# Substitutions in a nanobody directed at a Pasteurellaceae toxin

The target is a toxin from the Pasteurellaceae, or possibly one domain of it, and the binder is a nanobody (VHH).

Target sequence: MYKLSAQALRDQEKLFRYSISQFGVQQTESYFADLKHILNLLADFPTMGTSAEYIRGGLRMHTHQSHTIYYRIKADHIFIVRILHNQMNHKRYI

Starting nanobody: EVQLVESGGRLVRTGGSLRLSCAASGDTFSIKIMGWFRQAPGKEREVVAEIRRSGGSSWHADFVKGRFTISRDNAKNTVYLQMNSLKPEDTAVYYCAAFDKGSELGTYDHWGQGTQVTVSS

The two are predicted to dock like this:
């Protein structure tokens, strides 16, 4: 089970709109289906990602294609902190 | 305490198959995830596959997808790694590991001793 932060929800909205404009509906729908699959997989296997402690204590990350998912492990779910494009300065935006 | 014992590692030829086993014993009721890792000489340990103890979910690293399959037998507290189409690059010590709580760091709590797999040309 995963829960999205308010910022992660906005990250997804921005990504969706950008992707539609650059790549069209079909490619965007495929990317988001894959992204949703990866989020569910991370919820089932919180150990799959790697440490992002160099950014902030307790933070974990997993890179999916052109984006990195930042999350924290909680007792009964994972908490998705941000979903950032790999070319961004992640430390600035976390 | 939890003990993990791997077995089944041996020398095989390229293209061959091998099945690894990991028997878990001790205080195993809290284990949520078990996994296979490998470490080749001079390289960092890397995850090969993970499986949940309940719910049937598993996943495999991309470099073994289609060739390796993780599975479990909960009655025996045993996890398996079926390794097909083996390549020299698969030569490594293979480790079993178990994760038994929601650590904020996501690190595995228990590790086996490892079993050597060697794939010859």
């Amino acid at each position: 089970m995963y829960k999205l932060s308010a910022q992660a929800l906005r990250d997804q909205e921005k990504l969706f709109r950008y992707s539609i404009s650059q790549f069209g509906v079909q490619q965007t729908e495929s990317y988001f289906a894959d992204l949703k699959h990866i989020l569910n997989l991370l919820a089932d296997f919180p150990t799959m990602g790697t440490s992002a402690e160099y950014i902030r204590g307790g933070l974990r990350m997993h890179t999916h294609q052109s984006h990195t998912i930042y999350y924290r492990i909680k007792a009964d779910h994972i908490f998705i902190v941000r979903i950032l494009h790999n070319q961004m300065n992640h430390k600035r935006y976390i | 305490e939890v003990q993990l014992v791997e077995s089944g590692g041996r020398l095989v030829r390229t293209g061959g198959s091998l099945r690894l086993s990991c028997a878990a014993s001790g205080d195993t009721f809290s284990i949520k995830i078990m996994g296979w890792f490998r470490q080749a000489p001079g390289k960092e340990r890397e995850v090969v596959a993970e499986i949940r103890r309940s719910g049937g979910s598993s996943w495999h690293a991309d470099f073994v997808k289609g060739r390796f399959t993780i599975s479990r037998d909960n009655a025996k507290n045993t996890v398996y790694l079926q390794m097909n189409s083996l390549k020299p690059e698969d030569t490594a010590v293979y480790y079993c590991a178990a994760f038994d709580k929601g650590s904020e760091l996501g690190t595995y709590d228990h590790w086996g001793q490892g079993t050597q797999v060697t794939v010859s040309s």

Residues are numbered sequentially along each chain, without an antibody numbering scheme. All structures and binding effects described here are computed predictions, not experimental findings.

The site on the target includes the helical residues Leu41, Asp44, Pro46, Thr47 and Met48, the strand residues Arg60 and Ile73, and the loop residues Phe45, Lys74 and Ala75. In the starting complex, target Phe45 is surrounded by Ile33 of the binder's CDR1 and by Glu50, Arg52, Ser57 and Trp59 of its CDR2. Trp59 also reaches target Leu41 and Met48, while Arg52 lies against target Asp44 and hydrogen-bonds to its backbone. Target Thr47 forms a hydrogen bond with binder Glu50 and meets Phe99 and Tyr108 of CDR3. The backbone of binder Leu105 hydrogen-bonds to target Arg60.

Each step makes one substitution in the parent, meaning the best design so far, and is judged against it.

## Step 1: L105F

The binder bearing L105F is predicted to engage the target less tightly than the parent does. Leu105, in CDR3, bonds to target Arg60 through its backbone, and with phenylalanine here the complex cannot be modelled with confidence. Phenylalanine offers the same backbone groups, so the difficulty may lie in accommodating its larger, rigid ring. Leucine stays.

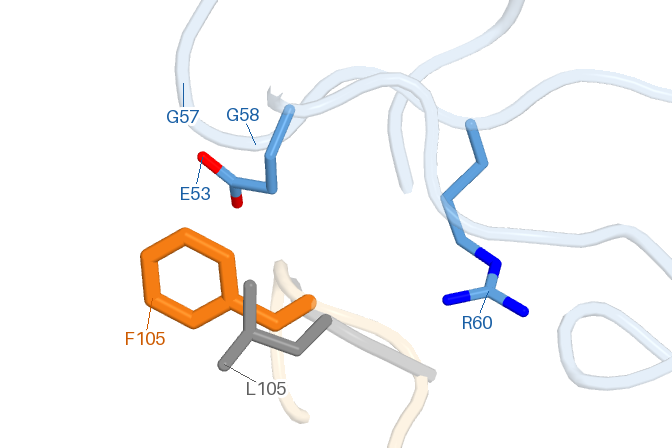
L105F with target Glu53, Gly57, Gly58 and Arg60, showing the old side chain in gray, the new one in orange and target residues in blue. Throughout, dashed lines are the polar contacts of just the one model drawn; the text follows the consensus of the predictions, so the two can differ.

## Step 2: S57A

With S57A in place, predicted binding is about the same as for the parent. Ser57, in CDR2, rests against target Phe45, and alanine preserves that contact. The serine hydroxyl therefore seems to contribute little in this background, where a methyl group serves equally well. The parent is unchanged.

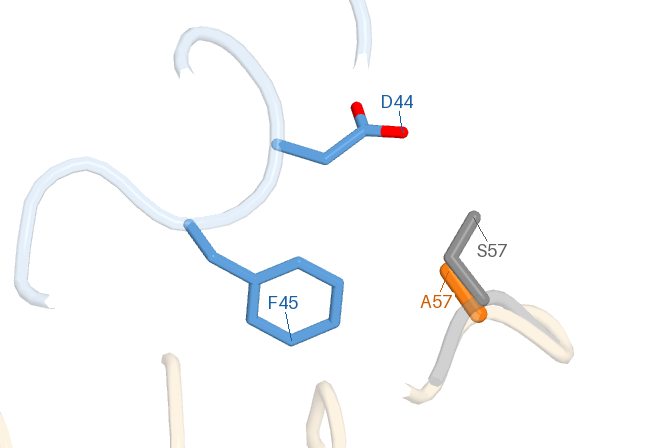
S57A beside target Asp44 and Phe45.

## Step 3: E104M

E104M is expected to leave complex formation essentially unaffected. Glu104, in CDR3, only grazes target Gly58 and Ile73, whereas the flexible, nonpolar methionine settles against target Ile73, Lys74 and Ala75. The contacts do not explain why this added packing brings no gain. Glutamate is retained.

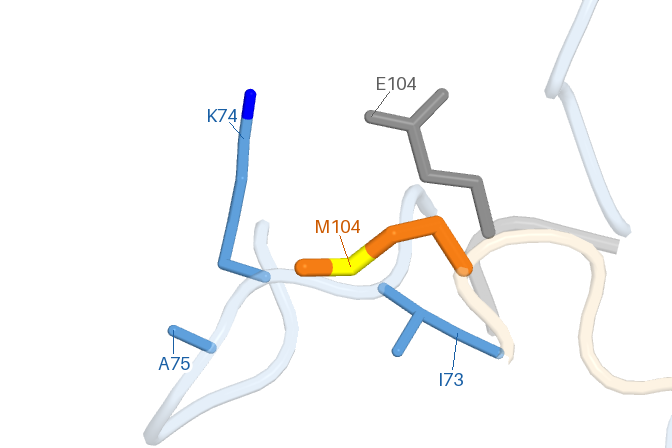
E104M with target Ile73, Lys74 and Ala75.

## Step 4: I33L

Modelled in complex with the target, the I33L variant appears to be a far weaker binder. Ile33 provides the CDR1 contact with target Phe45, and the leucine variant has no reliable binding geometry. The two side chains are isomers, but isoleucine branches closer to the backbone. This suggests that the position depends on shape as well as nonpolar character. The parent keeps isoleucine.

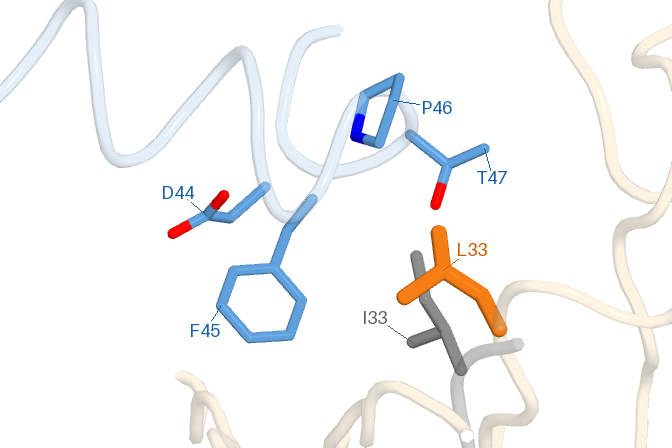
I33L with target Asp44, Phe45, Pro46 and Thr47.

## Step 5: G106E

The G106E mutant is expected to bind far less avidly than the parent. Gly106, in CDR3, lies in light contact with target Thr47, Arg60 and Ile73, and with glutamate the binder's placement becomes uncertain. Although a carboxylate could in principle pair with the target arginine, there may be too little room for it, or the loop may need glycine's backbone freedom. The substitution is dropped.

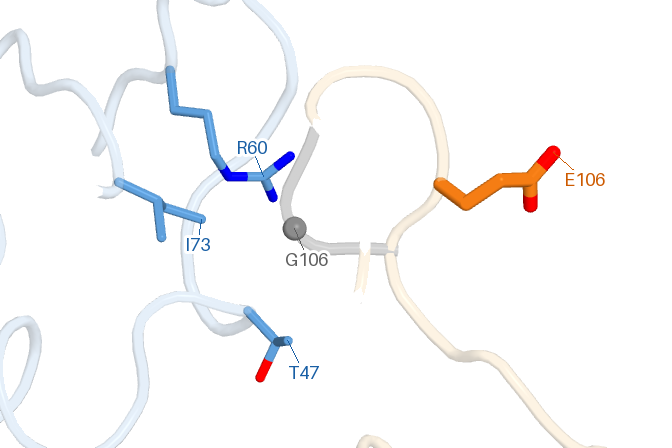
G106E laid onto the parent's pose, with target Thr47, Arg60 and Ile73.

## Step 6: S103R

With S103R, predicted affinity for the target falls sharply. Ser103, in CDR3, only brushes target Ile73, and the arginine variant yields no well-defined complex. So slight a contact does not account for the loss, though a long, positively charged side chain might disturb the loop. Serine stays.

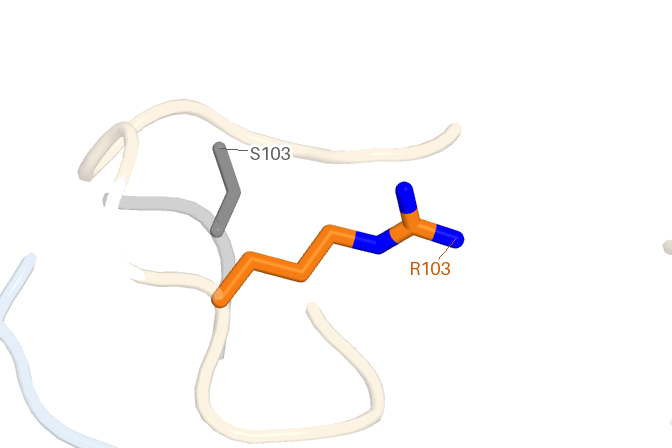
S103R, with no target residue near enough to be drawn.

## Step 7: S57F

The binder bearing S57F is predicted to engage the target far less tightly than the parent does. Serine at this CDR2 position sits against target Phe45, but the variant cannot be placed with confidence. Two aromatic rings can stack favorably if they have space. Since alanine is tolerated in step 2, the likely problem here is bulk. The parent stands.

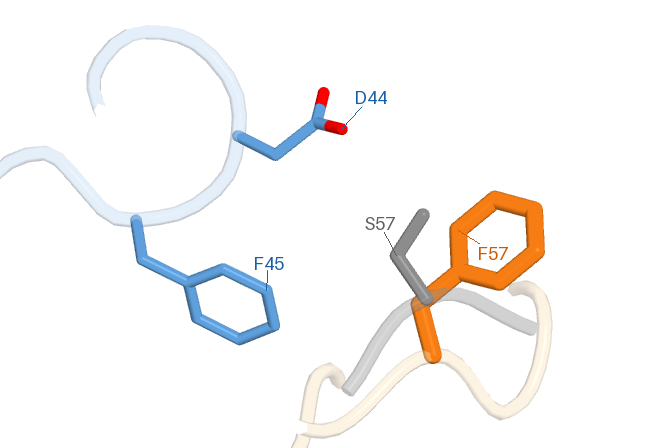
S57F beside target Asp44 and Phe45.

## Step 8: G102D

With G102D in place, computed binding is much weaker than for the parent. Gly102, in CDR3, has no persistent contact with the target, and the variant gives no dependable structure of the complex, so contacts offer no explanation. Glycine can adopt backbone angles that are costly for other residues, and the loop may rely on this. Glycine is kept.

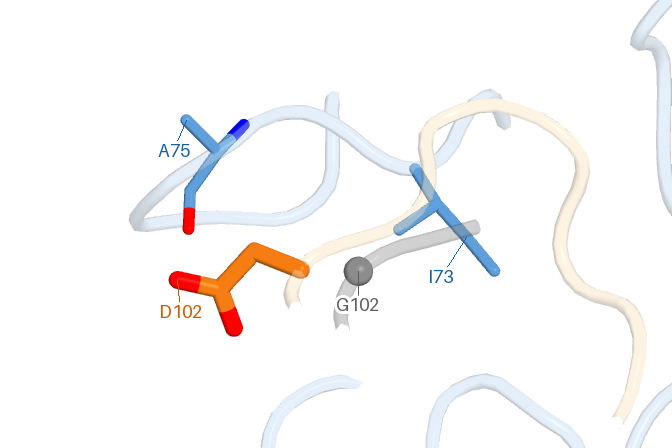
G102D with target Ile73 and Ala75.

## Step 9: Y108I

Y108I is predicted to disfavor complex formation strongly. Tyr108, in CDR3, lies against target Thr47, and with isoleucine the binder finds no convincing position. A shorter, branched side chain probably cannot replace the broad, flat surface of the ring, even though it is nonpolar. The substitution is not carried forward.

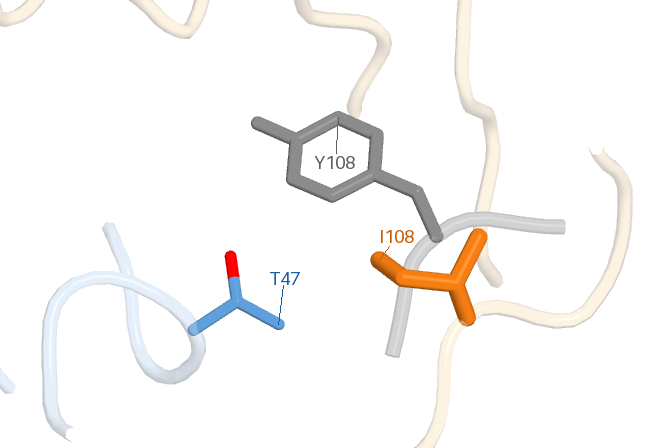
Y108I beside target Thr47.

## Step 10: F99Y

The F99Y variant, modelled with the target, appears to be a stronger binder than the parent. Both phenylalanine and tyrosine at this CDR3 position press against target Thr47. Tyrosine keeps the ring and adds a hydroxyl, which may suit the partly polar surroundings, but no new hydrogen bond to the target appears to explain the gain. The F99Y variant becomes the parent.

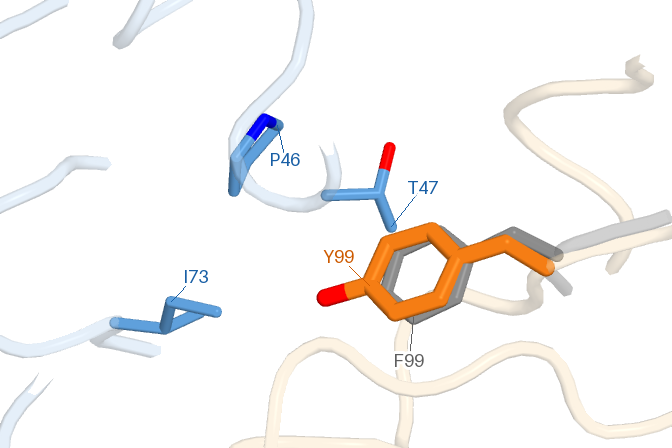
F99Y with target Pro46, Thr47 and Ile73.

## Step 11: L105S

The L105S mutant is expected to bind about as well as the parent, which now carries Tyr99. The backbone hydrogen bond from CDR3 Leu105 to target Arg60 gives way to glancing contacts between serine and target Arg60 and Ile73. Apparently neither the leucine side chain nor this particular bond is essential. With no gain, the parent remains as it is.

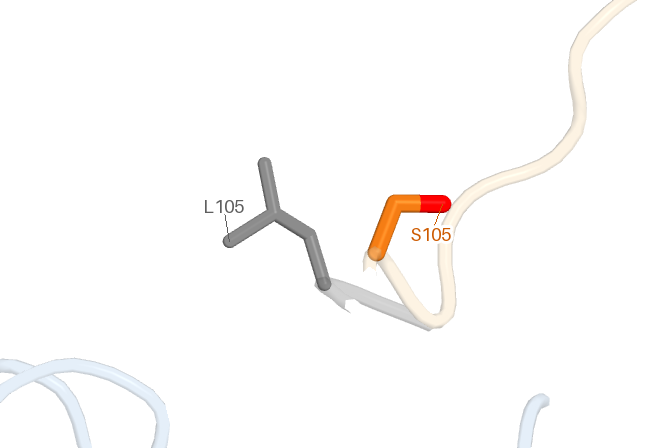
L105S, with no target residue close enough to show.

## Step 12: Y108F

With Y108F, predicted affinity for the target improves. Phenylalanine maintains the contact that CDR3 Tyr108 makes with target Thr47. Taken with the large loss for isoleucine in step 9, this suggests that the ring is the useful part of the residue. The hydroxyl may carry a cost, as polar groups do when they shed water without finding a partner. The new parent carries F99Y and Y108F.

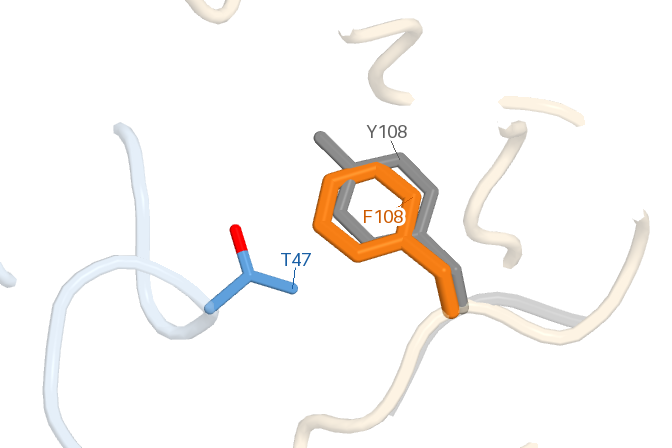
Y108F beside target Thr47.

## Step 13: G106D

The binder bearing G106D is predicted to engage the target far less tightly than the parent does. Where CDR3 Gly106 lightly touches target Thr47, Arg60 and Ile73, aspartate presses on Ile73, and binder Leu105 loses its backbone hydrogen bond to target Arg60. A charge is a poor match for a nonpolar neighbor, and the added side chain may also displace the loop, as glutamate may in step 5. Glycine stays.

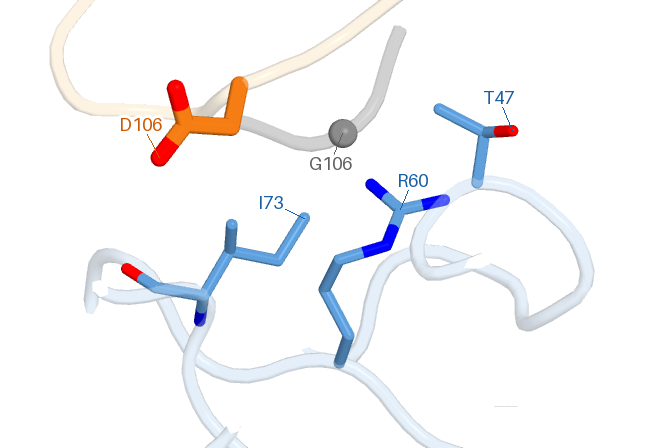
G106D with target Thr47, Arg60 and Ile73.

## Step 14: S58I

With S58I in place, predicted binding is weaker than for the parent. Serine and isoleucine at this CDR2 position both make only marginal contact with target Phe45, so the larger nonpolar side chain gains no real packing. The contacts leave the loss unexplained, and serine is retained.

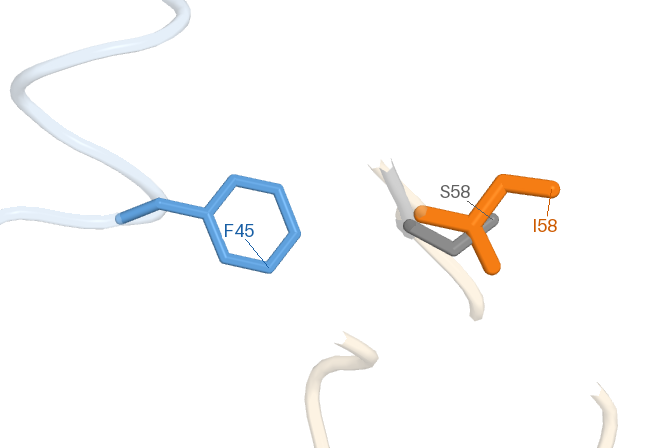
S58I with target Phe45.

## Step 15: I51W

I51W is expected to disfavor complex formation greatly. Ile51, in CDR2, scarcely reaches target Phe45, and the tryptophan variant has no trustworthy bound arrangement. The position lies between binder Glu50 and Arg52, both of which hydrogen-bond to the target, so a bulky indole might push these neighbors out of alignment. The parent keeps isoleucine.

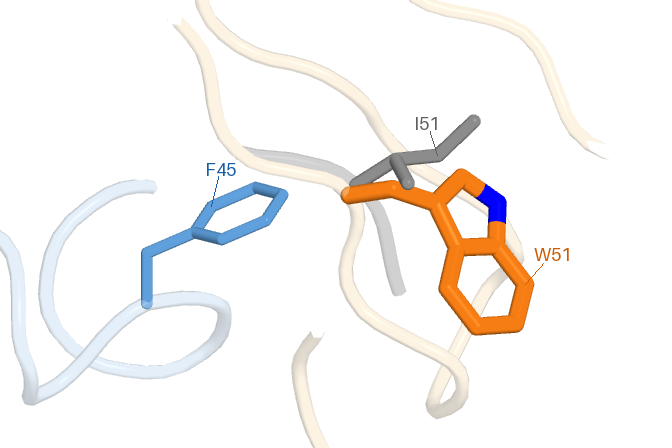
I51W laid onto the parent's pose, with target Phe45.

## Step 16: L105S

Modelled on the parent carrying Tyr99 and Phe108, the L105S variant appears to be a stronger binder. As in step 11, this CDR3 position gives up its backbone hydrogen bond to target Arg60 and only skims that residue and target Ile73. This time, binder Glu104 also comes to rest against target Ile73 and Lys74 and hydrogen-bonds to the backbone of target Ala75.

The smaller serine may let the loop settle so that its neighbor reaches the target. The parents in the two steps differ only by Y108F, which suggests that the benefit depends on that background. L105S is carried forward.

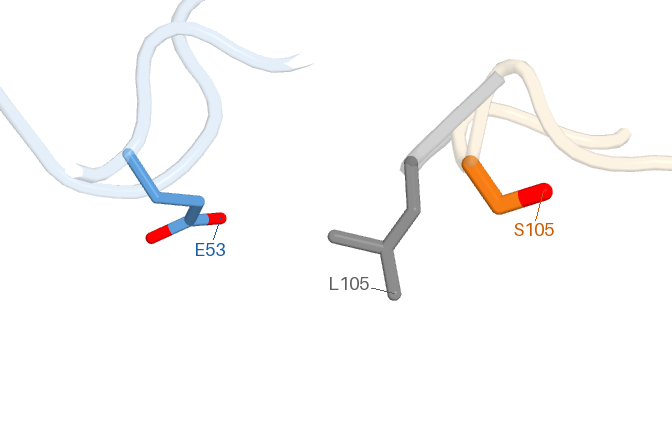
L105S with target Glu53.

## The resulting design

The best design of the series combines F99Y, L105S and Y108F, all in CDR3, and is predicted to bind far better than the starting nanobody.

Final sequence: EVQLVESGGRLVRTGGSLRLSCAASGDTFSIKIMGWFRQAPGKEREVVAEIRRSGGSSWHADFVKGRFTISRDNAKNTVYLQMNSLKPEDTAVYYCAAYDKGSESGTFDHWGQGTQVTVSS

Its interface is modelled with confidence and preserves the starting contacts around target Phe45 and Thr47. Alongside the new contacts of binder Glu104, the backbone of binder Gly106 now hydrogen-bonds to target Arg60, and binder Ser57 hydrogen-bonds to target Asp44.

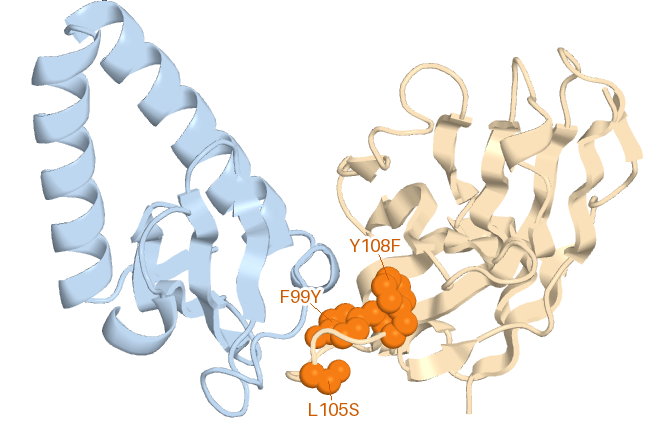
The whole final complex, with the target in pale blue, the binder in pale orange and the side chains changed by F99Y, L105S and Y108F as orange spheres.

## What this target wants from a binder

The predictions favor a close fit around target Phe45, supplied by binder Ile33, Glu50, Arg52, Trp59 and a small residue at 57, either serine or alanine. Glu50 and Arg52 add hydrogen bonds and Trp59 adds nonpolar surface, although these residues are never varied, so their importance is inferred from contacts alone. Against target Thr47, the predictions favor aromatic rings, with tyrosine at binder position 99 and phenylalanine at 108.

Toward target Arg60 and Ile73 through Ala75, they favor a CDR3 with small residues around Glu104: glycine at 102 and 106, serine at 103 and, with Tyr99 and Phe108 present, serine at 105. They disfavor acidic replacements for either glycine, arginine at 103, leucine at 33, isoleucine at 58 or 108, and the bulky aromatics tried at 51, 57 and 105. Across this series, predicted binding gains come from adjusting existing rings and trimming a loop side chain, while substantial added bulk is poorly tolerated.